# Interface edits in a minibinder for a putative L-PSP endoribonuclease

The target is a putative endoribonuclease of the L-PSP family. Its site combines a helical surface, a neighbouring strand and a loop near the C-terminus.

Target sequence: MLNKAYCHSYDYKTGIISPDVAEQAEQCMKNIAAALIEAGAEIKDIVRVRYIVPDRHDFPKTWPVLQKWLGDVRPAATMIQAGLMEEAMKIEIEVTARKSATPTSDAPAPASAPGFL

Starting minibinder, 71 residues: PKEVSLTYWQLEDGGWTLVAAYFDEEAQEFDFYWLNAPPGMLDELIEEAKAFIMRRLRMSESEIEFIVKPL

The target's helical surface includes Arg56, Phe59, Pro60, Trp63, Pro64, Leu66 and Gln67. The strand contributes Ala77 to Ile80, and the loop Ala113, Pro114 and Phe116.

All structures and binding changes here are computed by a model, not measured. Each step edits the best design so far, called the reference, and is compared with it.

## Step 1: W9F, F32V and L71P

What W9F, F32V and L71P produce together is weaker predicted binding. In the reference, binder Trp9 and Leu71 both lie against target Trp63 and Pro64, while binder Phe32 spans target Tyr51, Phe59 and Ala77 to Met79. The variant cannot be placed reliably, and no single edit can be blamed. The starting design remains the reference.

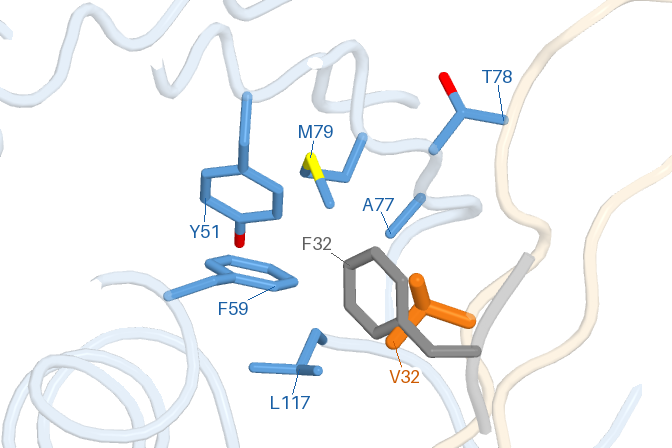
F32V, with the old side chain gray, the new one orange and target residues, including Tyr51, Phe59 and Met79, blue. In every panel, a dashed line is a polar contact in that particular model; only those that persist from model to model count as bonds in the text.

## Step 2: V19S, F30I and F52Y

Note on V19S, F30I and F52Y: predicted binding goes down. Binder Val19 originally meets target Trp63, binder Phe30 meets target Arg56 and Met79, and binder Phe52 meets target Leu117. Poorer nonpolar contact may contribute, but the variant's position is too uncertain to tell. None of the edits is kept.

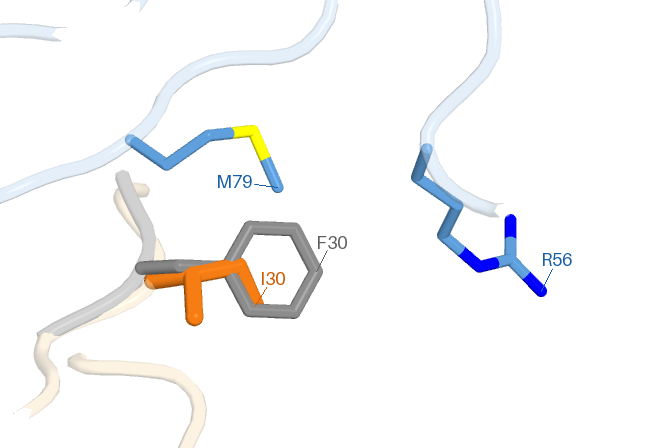
F30I beside target Arg56 and Met79.

## Step 3: E29Y, F32V and L71F

The E29Y, F32V and L71F variant is expected to bind less avidly than the reference. Tyrosine cannot reproduce the salt bridge from binder Glu29 to target Arg50, and the other edits reshape side chains facing target Phe59 and Trp63. Without a dependable model of the complex, the cause stays open. The reference stands.

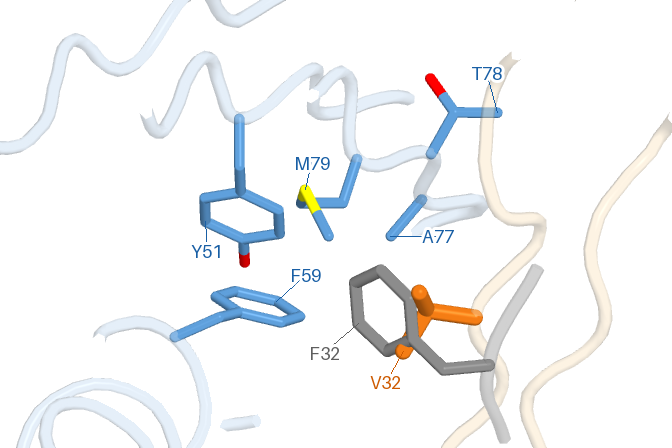
F32V among target Tyr51, Phe59 and Ala77 to Met79.

## Step 4: T7Y, F32A and L35F

T7Y, F32A and L35F produce weaker modelled binding. Alanine removes the binder ring lying between target Phe59 and the target strand. Meanwhile, rings replace binder Thr7, against target Trp63, and binder Leu35, which grazes target Leu117. No clear binding arrangement emerges, and the edits are dropped.

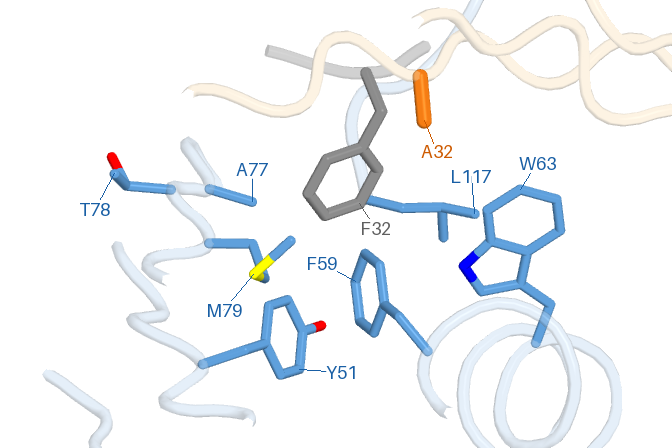
F32A with target Tyr51, Phe59, Trp63 and Ala77 to Met79.

## Step 5: T17H, V19I and D31T

Note on T17H, V19I and D31T: computed binding falls. In the reference, binder Thr17 and Val19 rest on target Gln67 and Trp63 respectively, while binder Asp31 only brushes the target strand. Larger side chains might crowd the helix, but the variant has no trustworthy placement to show this. It is set aside.

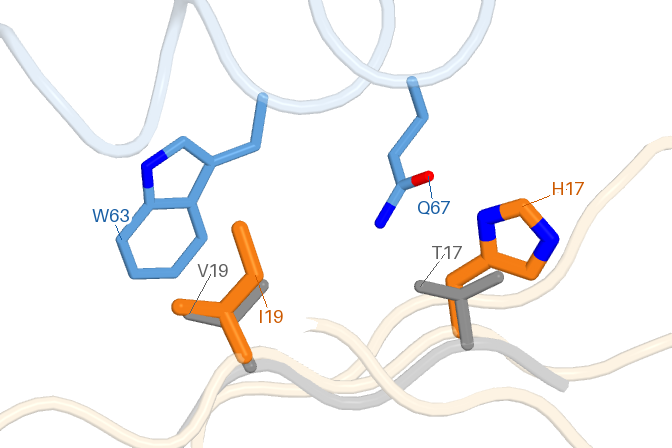
V19I and T17H beside target Trp63 and Gln67.

## Step 6: W34F

The W34F variant is predicted to bind about as well as the reference. Like tryptophan, binder Phe34 contacts target Trp63, Leu66 and Gln67, suggesting that the smaller aromatic ring covers this patch adequately. The reference keeps Trp34.

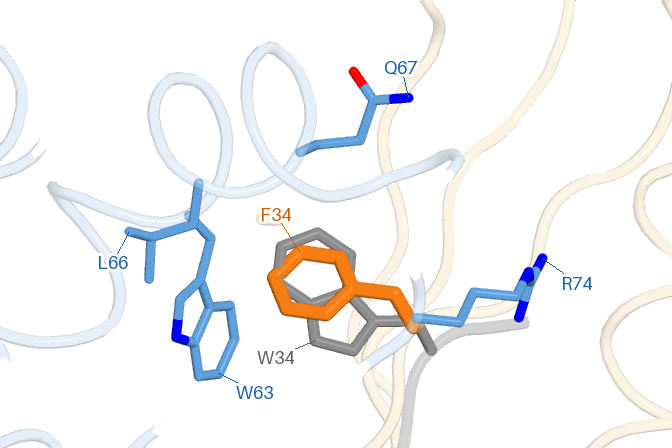
W34F with target Trp63, Leu66, Gln67 and Arg74.

## Step 7: E29R and F32M

What E29R and F32M produce is essentially unaltered predicted binding. Binder Arg29 loses the salt bridge to target Arg50 but still touches target Thr78. Binder Met32, flexible and nonpolar, reaches the same residues as phenylalanine. The salt bridge appears dispensable here, although the edits could offset each other. Neither is carried forward.

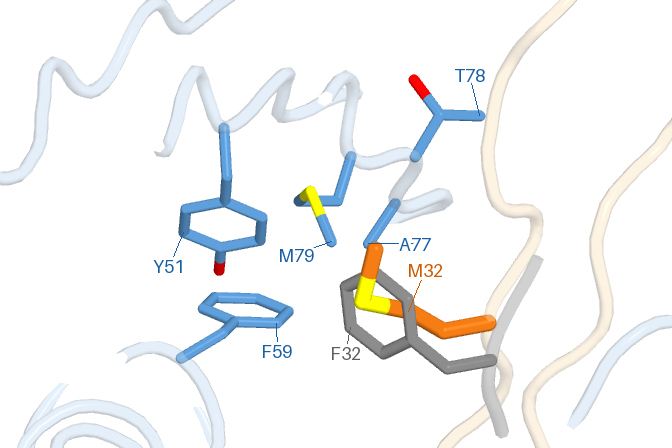
F32M among target Tyr51, Phe59 and Ala77 to Met79.

## Step 8: F30Y

Note on F30Y: predicted binding goes up. Binder Tyr30 retains the contacts with target Arg56 and Met79, including the backbone hydrogen bond to the latter. These unchanged contacts do not explain the gain, though a hydroxyl may suit the polar surroundings of an arginine. F30Y enters the reference.

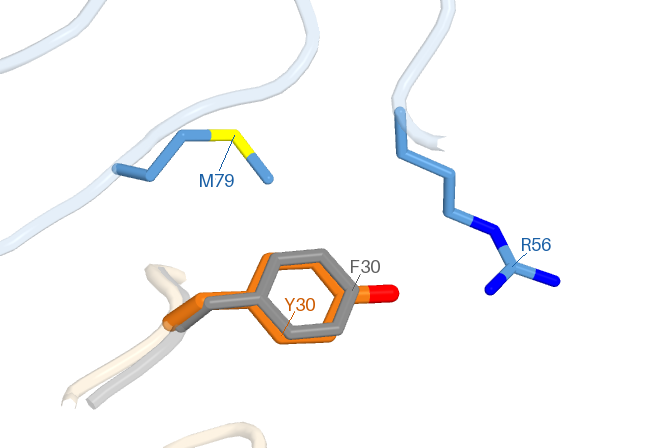
F30Y beside target Arg56 and Met79.

## Step 9: E29I

The E29I variant is expected to bind far less avidly than the reference. Binder Glu29 pairs with target Arg50 and touches target Thr78, whereas the variant finds no reliable position. Losing the negative charge seems an incomplete explanation, since arginine is tolerated in step 7. A nonpolar side chain branched near the backbone may fit this polar spot poorly. The reference keeps Glu29.

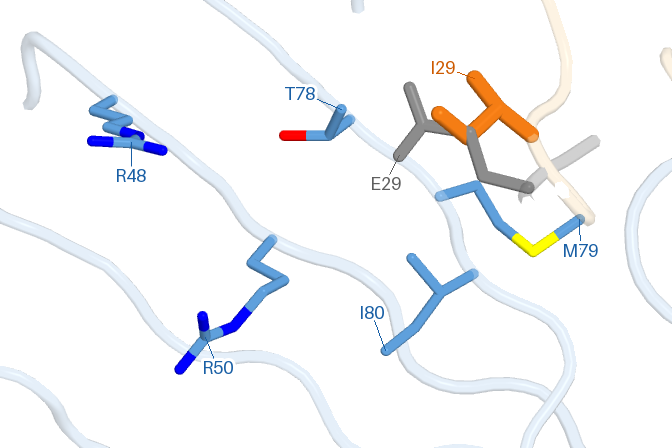
E29I with target Arg48, Arg50 and Thr78 to Ile80.

## Step 10: T7F

What T7F produces is weaker modelled binding. Both threonine and phenylalanine at binder position 7 touch target Trp63, so the ring finds no new partner. Its bulk may be awkward there, but the contacts do not establish why it loses. The binder keeps Thr7.

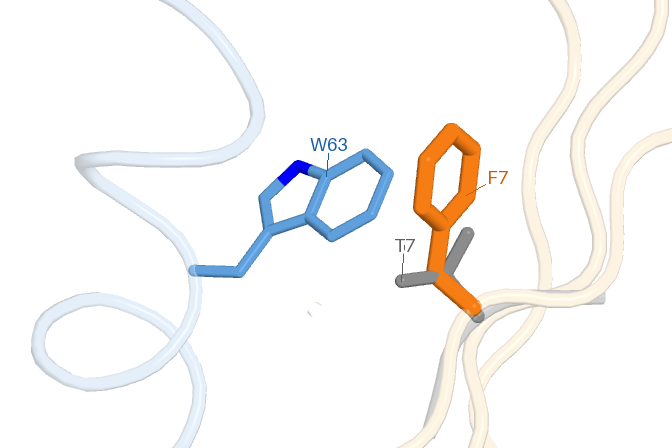
T7F beside target Trp63.

## Step 11: V19K

Note on V19K: predicted binding drops steeply. Binder Val19 offers a compact nonpolar surface to target Trp63. Lysine would put a long, charged side chain there, plausibly at a cost in both space and lost hydration, although the variant cannot be positioned with confidence. The edit is discarded.

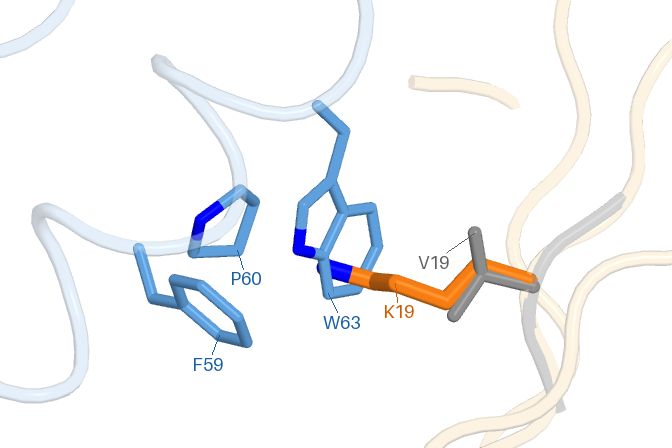
V19K laid onto the earlier design's pose, with target Phe59, Pro60 and Trp63.

## Step 12: F32V and W34F

The F32V and W34F variant is predicted to bind far more avidly than the reference. Beforehand, binder Phe32 contacts target Phe59, Thr78 and Met79. Valine instead contacts target Phe59 and Ala77 and forms a backbone-to-backbone hydrogen bond with the latter. Binder Phe34 still covers target Trp63, Leu66 and Gln67, but a backbone hydrogen bond to target Arg74 disappears.

Valine favors strand geometry, and its small size may let the two backbones approach. However, F32V also appears in the losing variants of steps 1 and 3, and W34F alone is neutral on an earlier reference, so the gain may depend on the combination. Both edits are carried forward.

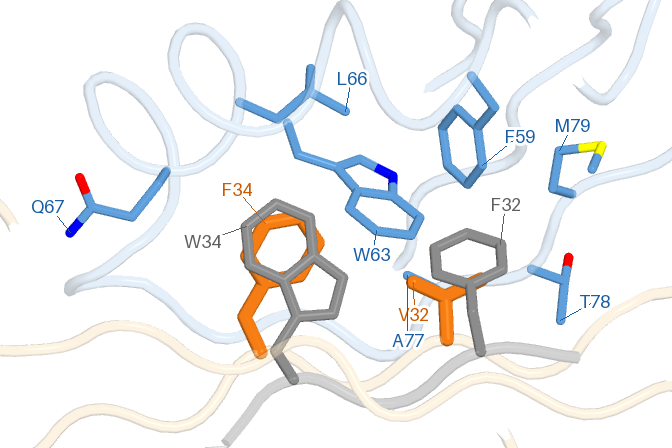
F32V and W34F with target Phe59, Trp63, Leu66, Gln67 and Ala77 to Met79.

## Step 13: A21M, E29H and F52W

What A21M, E29H and F52W produce is tighter predicted binding. Binder Ala21 has no consistent partner, while methionine reaches target Phe59 and Trp63. Binder His29 touches target Thr78, as glutamate does in this reference, where the salt bridge is already absent. Binder Phe52 rests on target Pro114, but tryptophan only skims it and target Ala113. Binder Val32 also gains contact with target Thr78.

Methionine filling space beside the aromatic rings is a plausible explanation, though no variant isolates it. All three edits join the reference.

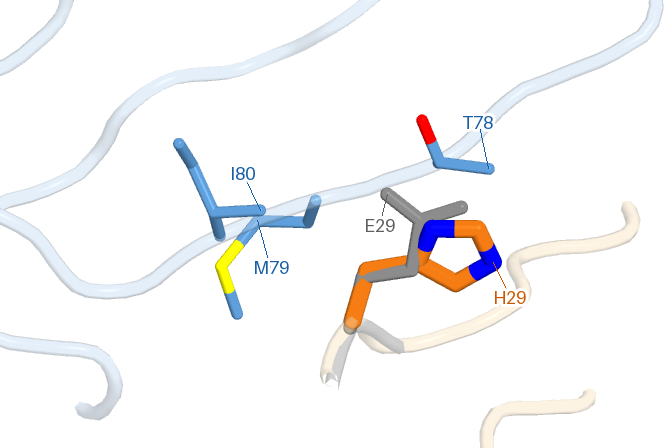
E29H beside target Thr78, Met79 and Ile80.

## Step 14: V32Y and L71W

Note on V32Y and L71W: computed binding goes down sharply. Binder Tyr32 gains a hydrogen bond to target Tyr51 but loses the backbone bond to target Ala77. Binder Trp71 hydrogen-bonds to the backbone of target Pro60, yet both it and binder Phe34 lose contact with target Trp63. The new bonds apparently cannot replace the strand pairing and nonpolar contact. The reference is unchanged.

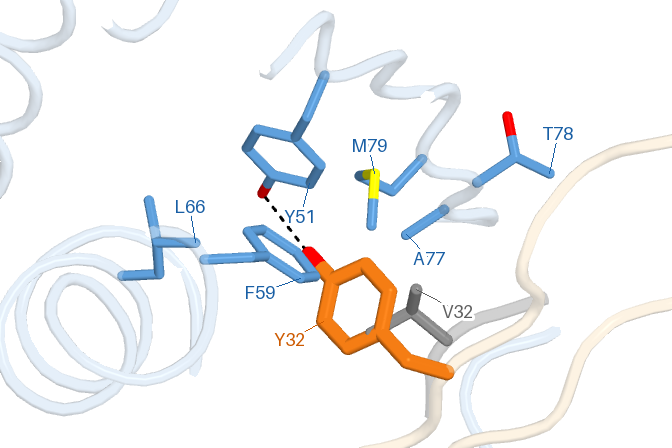
V32Y among target Tyr51, Phe59, Leu66 and Ala77 to Met79.

## Step 15: E44M

The E44M variant is expected to bind about as well as the reference. Position 44 lies on the binder's helix, where neither side chain makes lasting contact with the target, which fits the neutral result. The binder keeps Glu44.

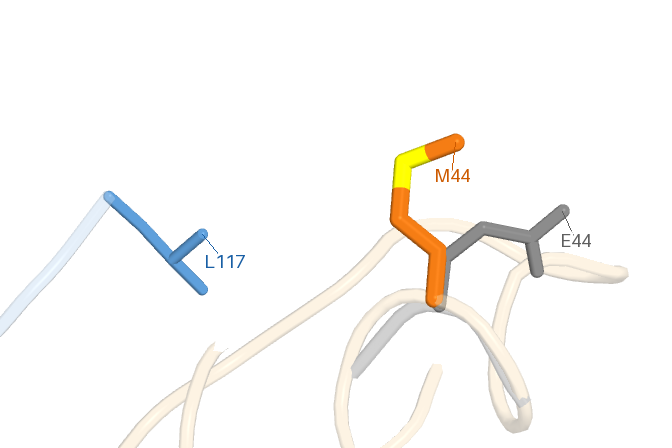
E44M with target Leu117.

## Step 16: V19L, D31L and L45E

V19L, D31L and L45E produce weaker predicted binding. Binder Leu19 still meets target Trp63, binder position 31 still only brushes the target strand, and binder Glu45 picks up a faint contact with target Ser112. The whole binder shifts, however, separating its Val32, Phe34 and Leu71 from target Thr78, Trp63 and Pro60 respectively. The longer side chain at 19 could act as a wedge, but the other edits may contribute. None is kept.

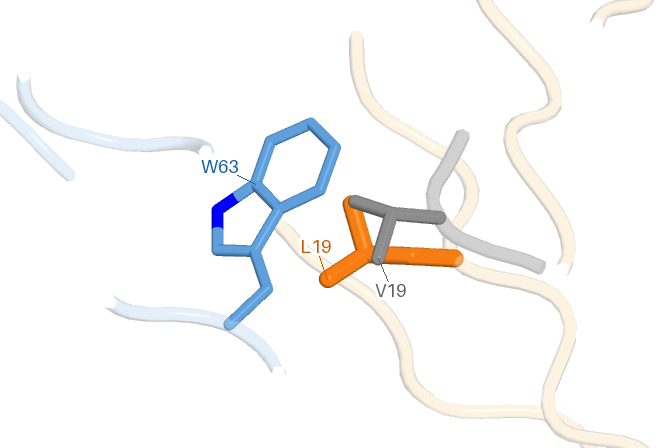
V19L beside target Trp63.

## Step 17: Y30V

Note on Y30V: modelled binding goes down. Binder Val30 preserves both the contact and the backbone hydrogen bond with target Met79, while binder Trp9, further away, loses target Pro64. The local contacts do not explain the decline, though the ring may help set the binder's orientation. Tyr30 stays in the reference.

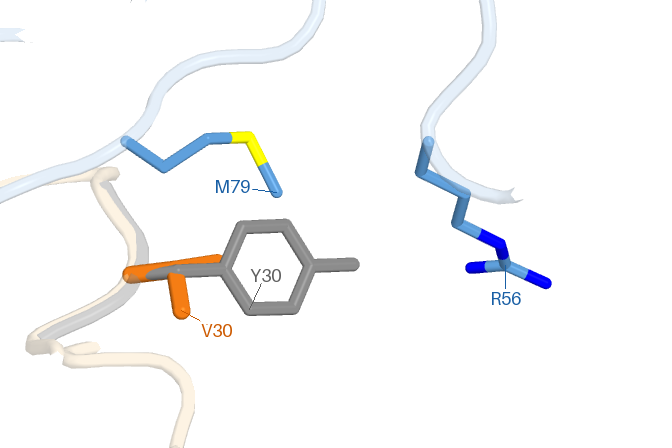
Y30V with target Arg56 and Met79.

## Step 18: V19Y, N36V and L45Y

The V19Y, N36V and L45Y variant is predicted to bind far less avidly than the reference. Of the binder residues replaced, Val19 sits against target Trp63, Asn36 lightly touches target Gln67, Gly71 and Phe116, and Leu45 has no regular partner. Crowding by tyrosine at 19 is plausible, but the edits come together and the bound arrangement is uncertain. The reference stands.

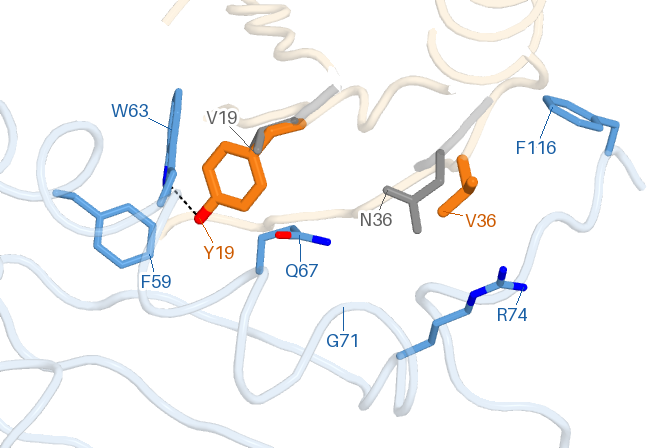
N36V and V19Y with target residues including Phe59, Trp63, Gln67 and Phe116.

## The design with A21M, E29H, F30Y, F32V, W34F and F52W

The best design overall is the reference from step 13. Its predicted binding is far better than that of the start, and its interface is modelled with confidence.

Final sequence: PKEVSLTYWQLEDGGWTLVAMYFDEEAQHYDVYFLNAPPGMLDELIEEAKAWIMRRLRMSESEIEFIVKPL

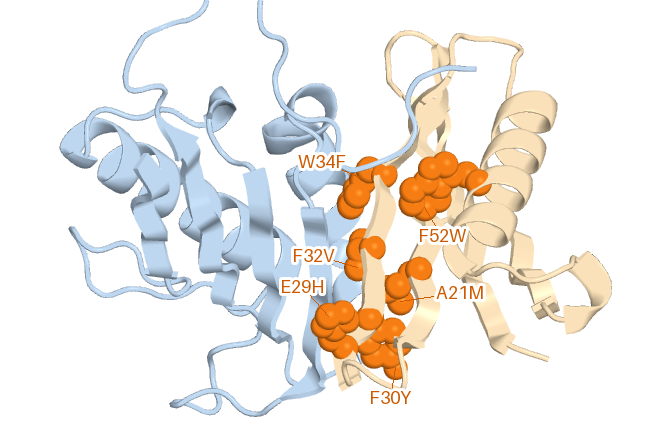
The whole final complex, with the target pale blue, the binder pale orange and side chains that differ from the start as orange spheres.

## What this target wants from a binder

Along the target strand, the predictions favor backbone pairing from binder positions 30 and 32 to target Met79 and Ala77. Single edits rank tyrosine above phenylalanine and valine at 30. Compact valine suits 32 when accompanied by binder Tyr30 and Phe34. Binder position 29 accommodates glutamate and, alongside other edits, arginine or histidine, so a salt bridge appears optional.

On the helix, the predictions favor surrounding target Trp63. The binder does this with small Thr7 and Val19, aromatic Trp9 and Phe34, and nonpolar Met21 and Leu71, while its Leu11 and Thr17 meet target Gln67.

The clearest things to avoid in the binder are lysine at 19 and isoleucine at 29, followed by phenylalanine at 7 and valine at 30. Every variant replacing binder Val19 or Leu71 ranks lower, though nearly all carry other edits. New side-chain hydrogen bonds appear a poor trade when they cost backbone pairing and contact with target Trp63.